Side-chain swaps in a minibinder against a water stress and hypersensitive response domain protein

The target, a water stress and hypersensitive response domain-containing protein from Gammaproteobacteria, has the sequence: MKLSRPIVLLTVVCLLGGCATGPRQIRLEPPSLQVENLRIEDGVVHFRLLVHNRNDHVLYLSEAAVAMRIDGTELFNAAWQLDLDMGPRGRELVTLDAPATPAGAEILSAAGQSGRAGLPFELSSAFVIEDMRDAEIGQKGFLHPVPGQPGEFR

The starting binder, 94 residues long, has the sequence: DRDRLEREYRRLLRRFRRVARRAIRVMRRARNAREAERAFRAFERDYLRYFRAAKRVAAGGDRDLAREYLDRFRAYYREFKRAARRKVRIDYGR

A model of the two together, with the target as the first chain:
Amino acid sequence: MKLSRPIVLLTVVCLLGGCATGPRQIRLEPPSLQVENLRIEDGVVHFRLLVHNRNDHVLYLSEAAVAMRIDGTELFNAAWQLDLDMGPRGRELVTLDAPATPAGAEILSAAGQSGRAGLPFELSSAFVIEDMRDAEIGQKGFLHPVPGQPGEFR
Amino acid sequence: DRDRLEREYRRLLRRFRRVARRAIRVMRRARNAREAERAFRAFERDYLRYFRAAKRVAAGGDRDLAREYLDRFRAYYREFKRAARRKVRIDYGR
């Protein structure tokens, strides 16, 4: 059996030239996330996620599960029904609520009182996307207290 | 009022049904991936337009009824996607 170089070359040409020798593929990317802000009041975290559909196709996000750690401590871990239809290249601001852990709430309180630099956070999420593989999306960053607004972080 | 909102939902759904059935026929008749991709993009614009209109009506009405009608729009979109899968591969990248 001999695998010839002409077969390999033809494959490369098809990939490079956009040759229509086989069926085209609609490749879907998971959405991207960005935490816009977070506010804590009476032991409840209220936060906003900017969700960005990076595709030229509609995505339907039915559910989300999100967990956040701040400075290594879990702040919340919850799930919601979204029922979110996202148009091509669309951006949606989603407002969510979750009960805070006592330890996480204490960390946010201490940071707000001190007025110090930002708290490192890690967000992990899982989205149920209709007719596609579920998406697991993470984000890392820093939350900064908003001056003059107790319990609010950006 | 409730009766007016329900009539508006039914009107939107009837118009969308005609659009969706035509789009499904176009997709089924597509001869190659290029034609299928054009049909896909064309229908997605229509779907989004009608779904947004339905959502605006839903904002003024009964939440449970609105959900029922919105689910009907999604059902046509799912049927279209099934037809499209025979013509193009849809792959979830990382």

The binder's second and third helices lie across target His57, Val58 and Tyr60 and the acidic target residues Asp85, Glu130 and Asp131. Its C-terminal strand and tail pair with the target backbone at Ile26 and Leu28. All structures and binding effects described here are computed, not measured. The starting design is the first lead, and residues belong to the binder unless assigned to the target.

The first candidate combines Tyr47Trp, Leu48Lys, Tyr77Thr and Tyr92Met, which according to the prediction make the binder worse at holding the target. In the current lead, Tyr47 and Tyr77 rest on target Val58, Tyr47 hydrogen-bonds to target Asp85, and Leu48 and Tyr92 touch target Gly87 and Met132, respectively. The candidate has no reliable bound arrangement, so the loss cannot be traced to one swap.

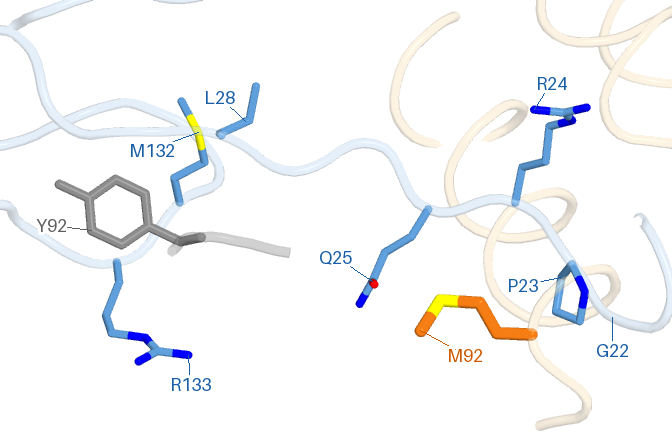
Tyr92Met overlaid on the earlier pose near target Leu28 and Met132, with the old side chain gray, the new one orange and target residues blue. In every panel, a dashed line is a polar contact in that particular model; the text follows the consensus of the predictions, so the two can differ.

The predicted effect of Ala33Leu, Arg34Glu, Leu48Tyr and Arg74Val on binding is negative. Larger side chains replace Ala33, next to target Pro23 and Arg24, and Leu48, next to target Gly87. Valine cannot reproduce the salt bridge from Arg74 to target Asp85. Crowding or lost charge pairing could be responsible, but the modelled complex is too uncertain to tell.

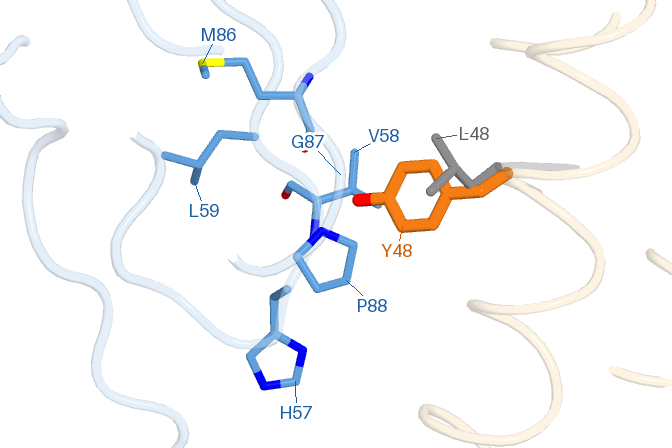
Leu48Tyr overlaid on the earlier pose near target Val58, Gly87 and Pro88.

With Arg94Gln, the predicted hold of the binder on the target is essentially unchanged. Arg94 sits near the like charge of target Arg133, which the neutral glutamine only grazes, while Lys81 loses its packing against target Asp131. Repulsion at the end of the tail appears to cost little, and the swap is not kept.

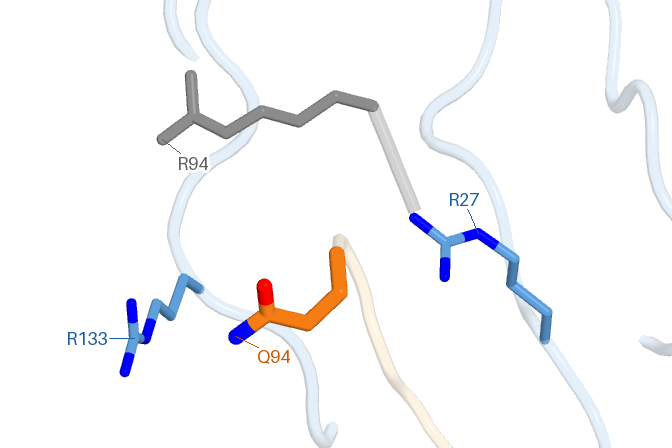
Arg94Gln beside target Arg27 and Arg133.

According to the prediction, Asp71Asn weakens the binder's hold. Asp71, in the third helix, has no lasting contact with the target, yet the candidate cannot be placed with confidence. The contacts do not explain this result.

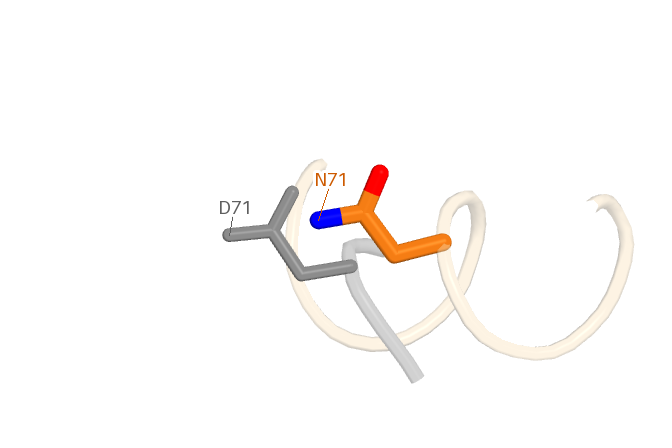
Asp71Asn, with no target residue near enough to be drawn.

The effect of Ala33Pro and Arg89Pro on binding is computed to be negative, and no dependable pose emerges. Ala33 lies against target Pro23 and Arg24, and Arg89 pairs its backbone with target Ile26. Proline has no amide hydrogen to donate and can distort both helices and strands, so either swap could be at fault.

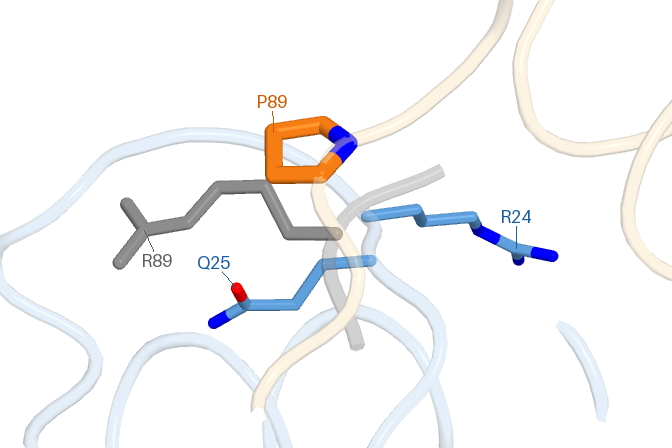
Arg89Pro beside target Arg24 and Gln25.

With Asp91Trp, the modelled hold loosens. Asp91 touches target Gln25 and makes backbone hydrogen bonds to target Ile26 and Leu28, whereas the tryptophan variant finds no settled position. A plausible inference is that this stretch of backbone pairing suits a short side chain.

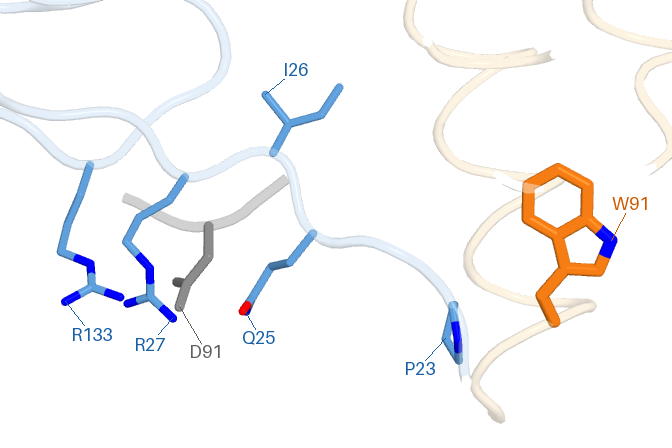
Asp91Trp overlaid on the earlier pose near target Gln25, Ile26 and Arg27.

According to the prediction, Arg34Asp, Glu37Tyr, Tyr77Phe and Lys81Pro together make the binder better at holding the target. Asp34 forms a salt bridge with target Arg24, where the arginine had no steady partner. Glu37 only brushed that residue, but Tyr37 lays its ring against target Arg24, Ile26 and His57. Phe77 keeps the contact with target Val58. Pro81 gives up the salt bridges to target Glu130 and Asp131, although Arg78 now pairs with the latter. Hydrogen bonds also appear from Arg41 to the backbone of target Asp56, and between the backbones of Lys87 and target Arg24. The added packing and charge pairing probably outweigh the losses, though no swap is tested alone. This candidate becomes the current lead.

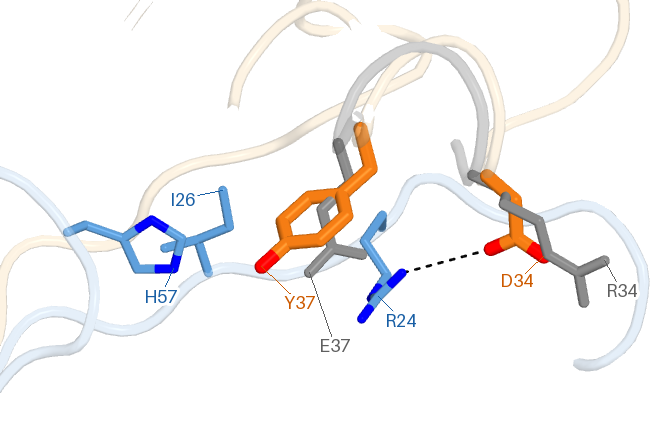
Glu37Tyr and Arg34Asp beside target Arg24, Ile26 and His57.

The expected effect of Asp34Arg and Phe51Arg on binding is negative. Arg51 keeps phenylalanine's contact with target Asp85 and adds a salt bridge, but Arg74 loses its own bridge to that residue. Arg34 cannot pair with target Arg24 as the aspartate did, and Tyr47 comes away from target Val58. The new bridge may merely displace an existing one, leaving the other losses uncompensated.

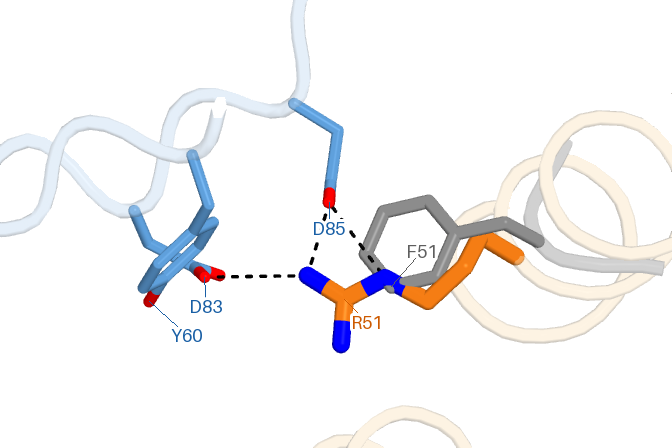
Phe51Arg beside target Tyr60, Asp83 and Asp85.

With Arg74Leu and Asp91Glu, the predicted hold loosens sharply and the pose becomes uncertain. Arg74 lies against target Tyr60 and pairs with target Asp85, a dual role that leucine cannot fill. Glutamate keeps the charge of Asp91 but lengthens the side chain where the backbone meets target Ile26 and Leu28. Either change may contribute.

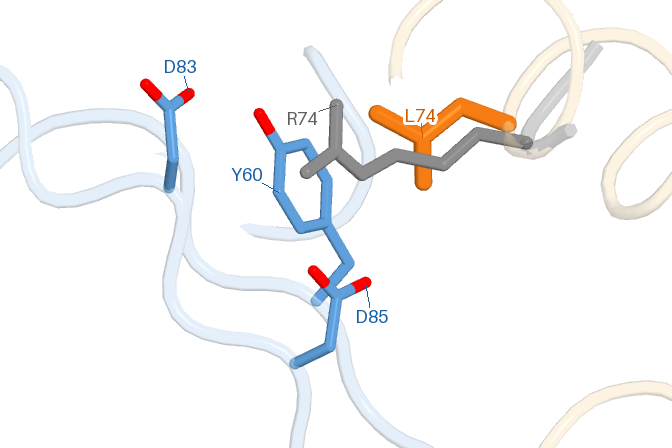
Arg74Leu overlaid on the earlier pose near target Tyr60, Asp83 and Asp85.

According to the prediction, Arg89Pro on its own makes the binder far worse at holding the target. In the current lead, Arg89 touches target Pro23 and Gln25 and makes backbone hydrogen bonds with target Arg24 and Ile26. No credible complex remains after the swap. Proline probably interrupts the strand pairing, although loss of the arginine side chain may also matter.

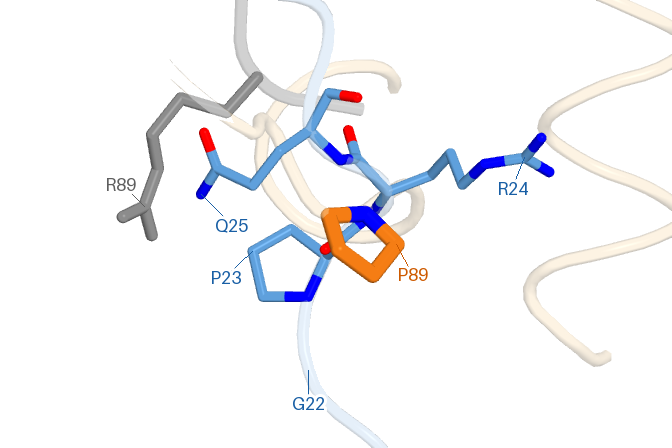
Arg89Pro overlaid on the earlier pose near target Pro23, Arg24 and Gln25.

The computed effect of Arg41Thr, Arg74Leu, Arg89Trp and Gly93Leu is strongly negative, with no trustworthy placement of the binder. The swaps remove the long side chains that reach the backbone of target Asp56 from position 41 and target Asp85 from position 74. They also add bulk at positions 89 and 93, whose backbones pair with target Ile26 and Leu28. The helical and strand contacts may both suffer.

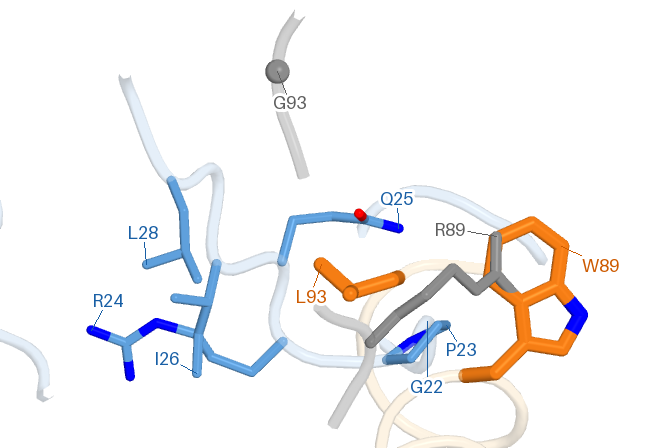
Arg89Trp and Gly93Leu overlaid on the earlier pose near target Gln25, Ile26 and Leu28.

With Phe51Tyr, Arg67Leu, Arg89Met and Tyr92Val, the modelled hold loosens greatly. Previously Phe51 met target Asp85, Arg67 skimmed target Gln81 and Asp83, and Tyr92 nestled among target Leu28, Glu130 and Met132. Methionine can still make the backbone hydrogen bonds of Arg89, so the proline argument does not apply. Without a reliable structure, the cause stays unresolved.

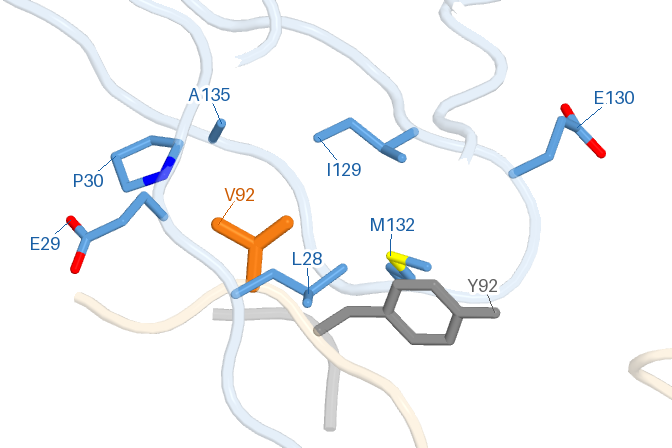
Tyr92Val beside target Leu28, Glu130 and Met132.

According to the prediction, Leu48Glu and Arg78Tyr reduce the binder's ability to hold the target. Glu48 touches target Val58 and Pro88 as leucine did, but brings a charge to a nonpolar patch. Tyr78 lies against target Glu130 and Asp131 without arginine's salt bridge to the latter. Both positions stay in contact, which suggests that the poorer chemical match is what matters.

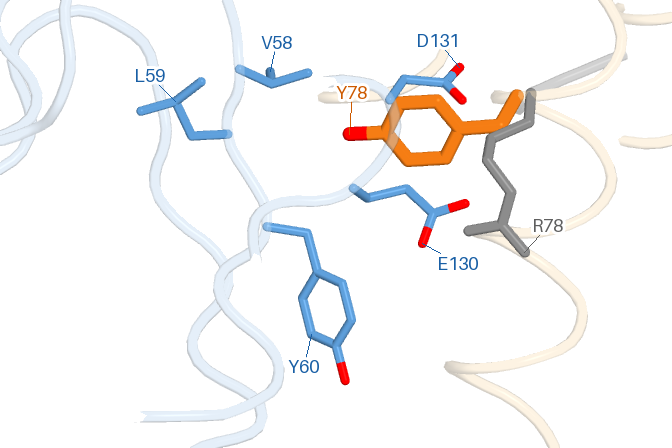
Arg78Tyr beside target Tyr60, Glu130 and Asp131.

The predicted effect of Phe51Ile on binding is positive. Isoleucine keeps the contact with target Asp85. Further along the helix, Tyr37 gains a hydrogen bond to target His57, Phe40 meets the same residue and Glu44 meets target Val58, while Leu48 leaves target Pro88 and Phe77 leaves target Val58. A smaller nonpolar side chain may let the helix seat better. However, the same gains accompanied the weaker Arg51 candidate, so they are not a full explanation. The swap is carried into the current lead.

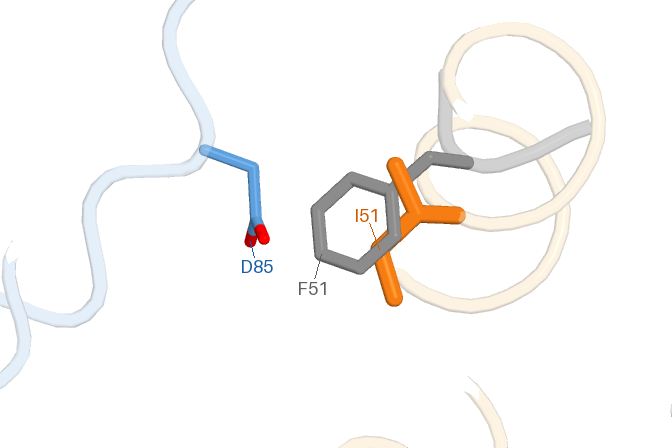
Phe51Ile beside target Asp85.

With Leu48Val, Leu70Ile, Arg85Gln and Ile90Thr, the hold is expected to loosen severely, and the binder's position is no longer well defined. Leu70 and Arg85 had only marginal contacts. Leu48, however, covered target Val58 and Gly87, and Ile90 covered target Ile26 and Leu28. Shortening the former and making the latter polar plausibly erodes nonpolar packing, though the swaps cannot be separated.

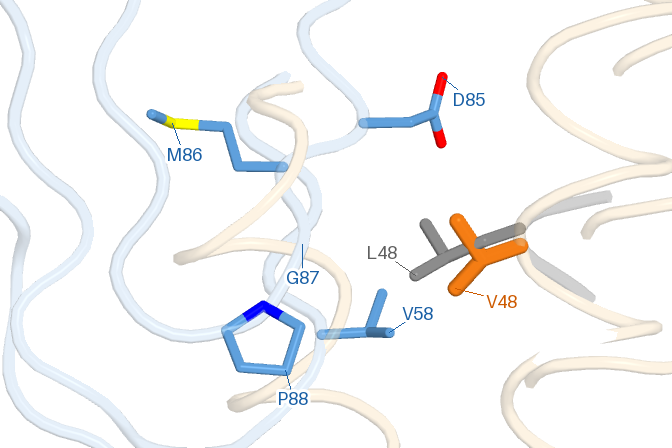
Leu48Val overlaid on the earlier pose near target Val58 and Gly87.

According to the prediction, Lys55Arg and Arg86Met leave the binder worse at holding the target. Arg55 retains lysine's salt bridge to target Asp85 and its hydrogen bond to the backbone of target Asp83, and adds a bridge to the latter. It no longer packs against target Asp85, and Phe40 parts from target His57. Position 86 scarcely reaches target Pro23 in either form. These small shifts do not clearly account for the decline.

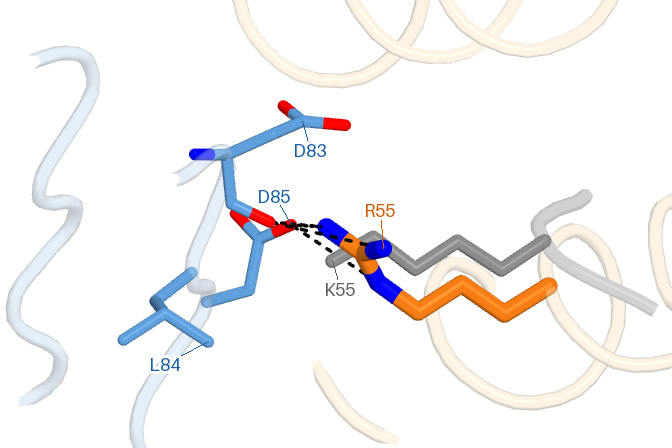
Lys55Arg beside target Asp83, Leu84 and Asp85.

The modelled effect of Pro81Lys and Tyr92Lys on binding is positive. Restoring Lys81 recovers the salt bridges to target Glu130 and Asp131 and removes a proline from the third helix. Lys92 trades tyrosine's broad contact with target Leu28, Ile129, Glu130 and Met132 for contact with target Asp131. Elsewhere, Arg67 pairs with target Asp83 and Phe77 returns to target Val58, while Asp34 loses its bridge to target Arg24. More positive charge beside an acidic loop is a likely reason for the gain, though neither swap is isolated. Both are kept.

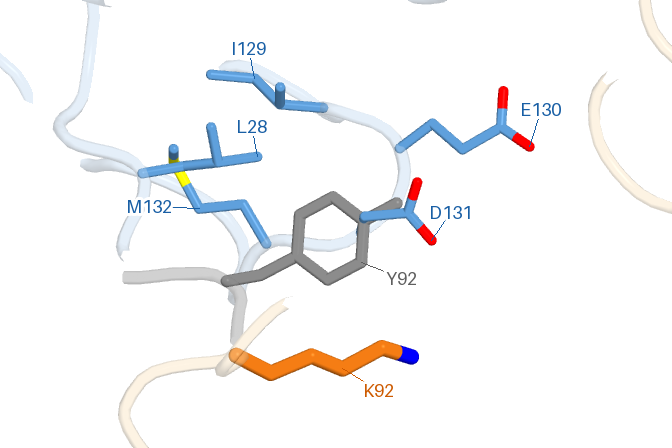
Tyr92Lys beside target Leu28, Glu130, Asp131 and Met132.

This candidate is the best overall, with a confidently modelled interface and far better predicted binding than the start. It differs from the starting design by Arg34Asp, Glu37Tyr, Phe51Ile, Tyr77Phe and Tyr92Lys, and has the sequence: DRDRLEREYRRLLRRFRRVARRAIRVMRRARNADEAYRAFRAFERDYLRYIRAAKRVAAGGDRDLAREYLDRFRAYFREFKRAARRKVRIDKGR

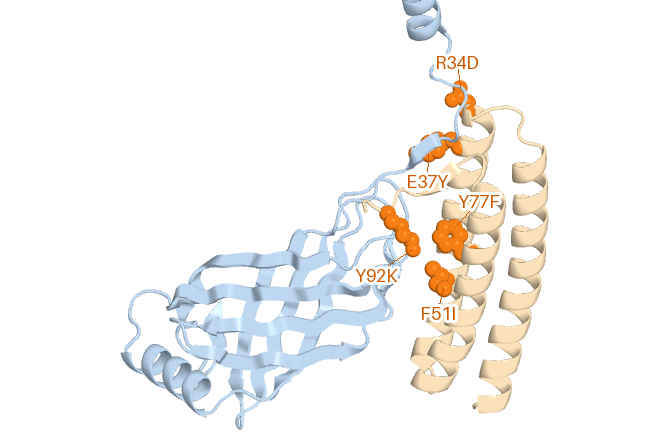
The final complex, with the target pale blue, the binder pale orange and side chains that differ from the start as orange spheres.

The predictions favor a binder that combines strand pairing, nonpolar packing and well-placed positive charge. Positions 87 to 91 run along target Arg24 and Ile26, with Val88 and Ile90 supplying nonpolar contact, arginine at 89 and a short aspartate at 91 that pairs with target Arg27 in the final model. Around target Ile26, His57 and Val58, the favored set is aromatic residues at 37, 40, 47 and 77, hydrogen bonding from Arg41 and Glu44, and leucine at 48. Isoleucine at 51 is the only gain shown by a single swap. Basic side chains face the target's acidic patches: Lys55, Arg67 and Arg74 at target Asp83 and Asp85, and Arg78, Lys81 and Lys92 at target Glu130 and Asp131.

The predictions most clearly disfavor proline at 89, tryptophan at 91 and, for reasons the contacts do not reveal, asparagine at 71. Every candidate that replaces Leu48 or Arg74 also fares worse, although always with other swaps present. Adding a salt bridge is not enough in itself, and the models favor combinations that also preserve the packing and charge pairs around it.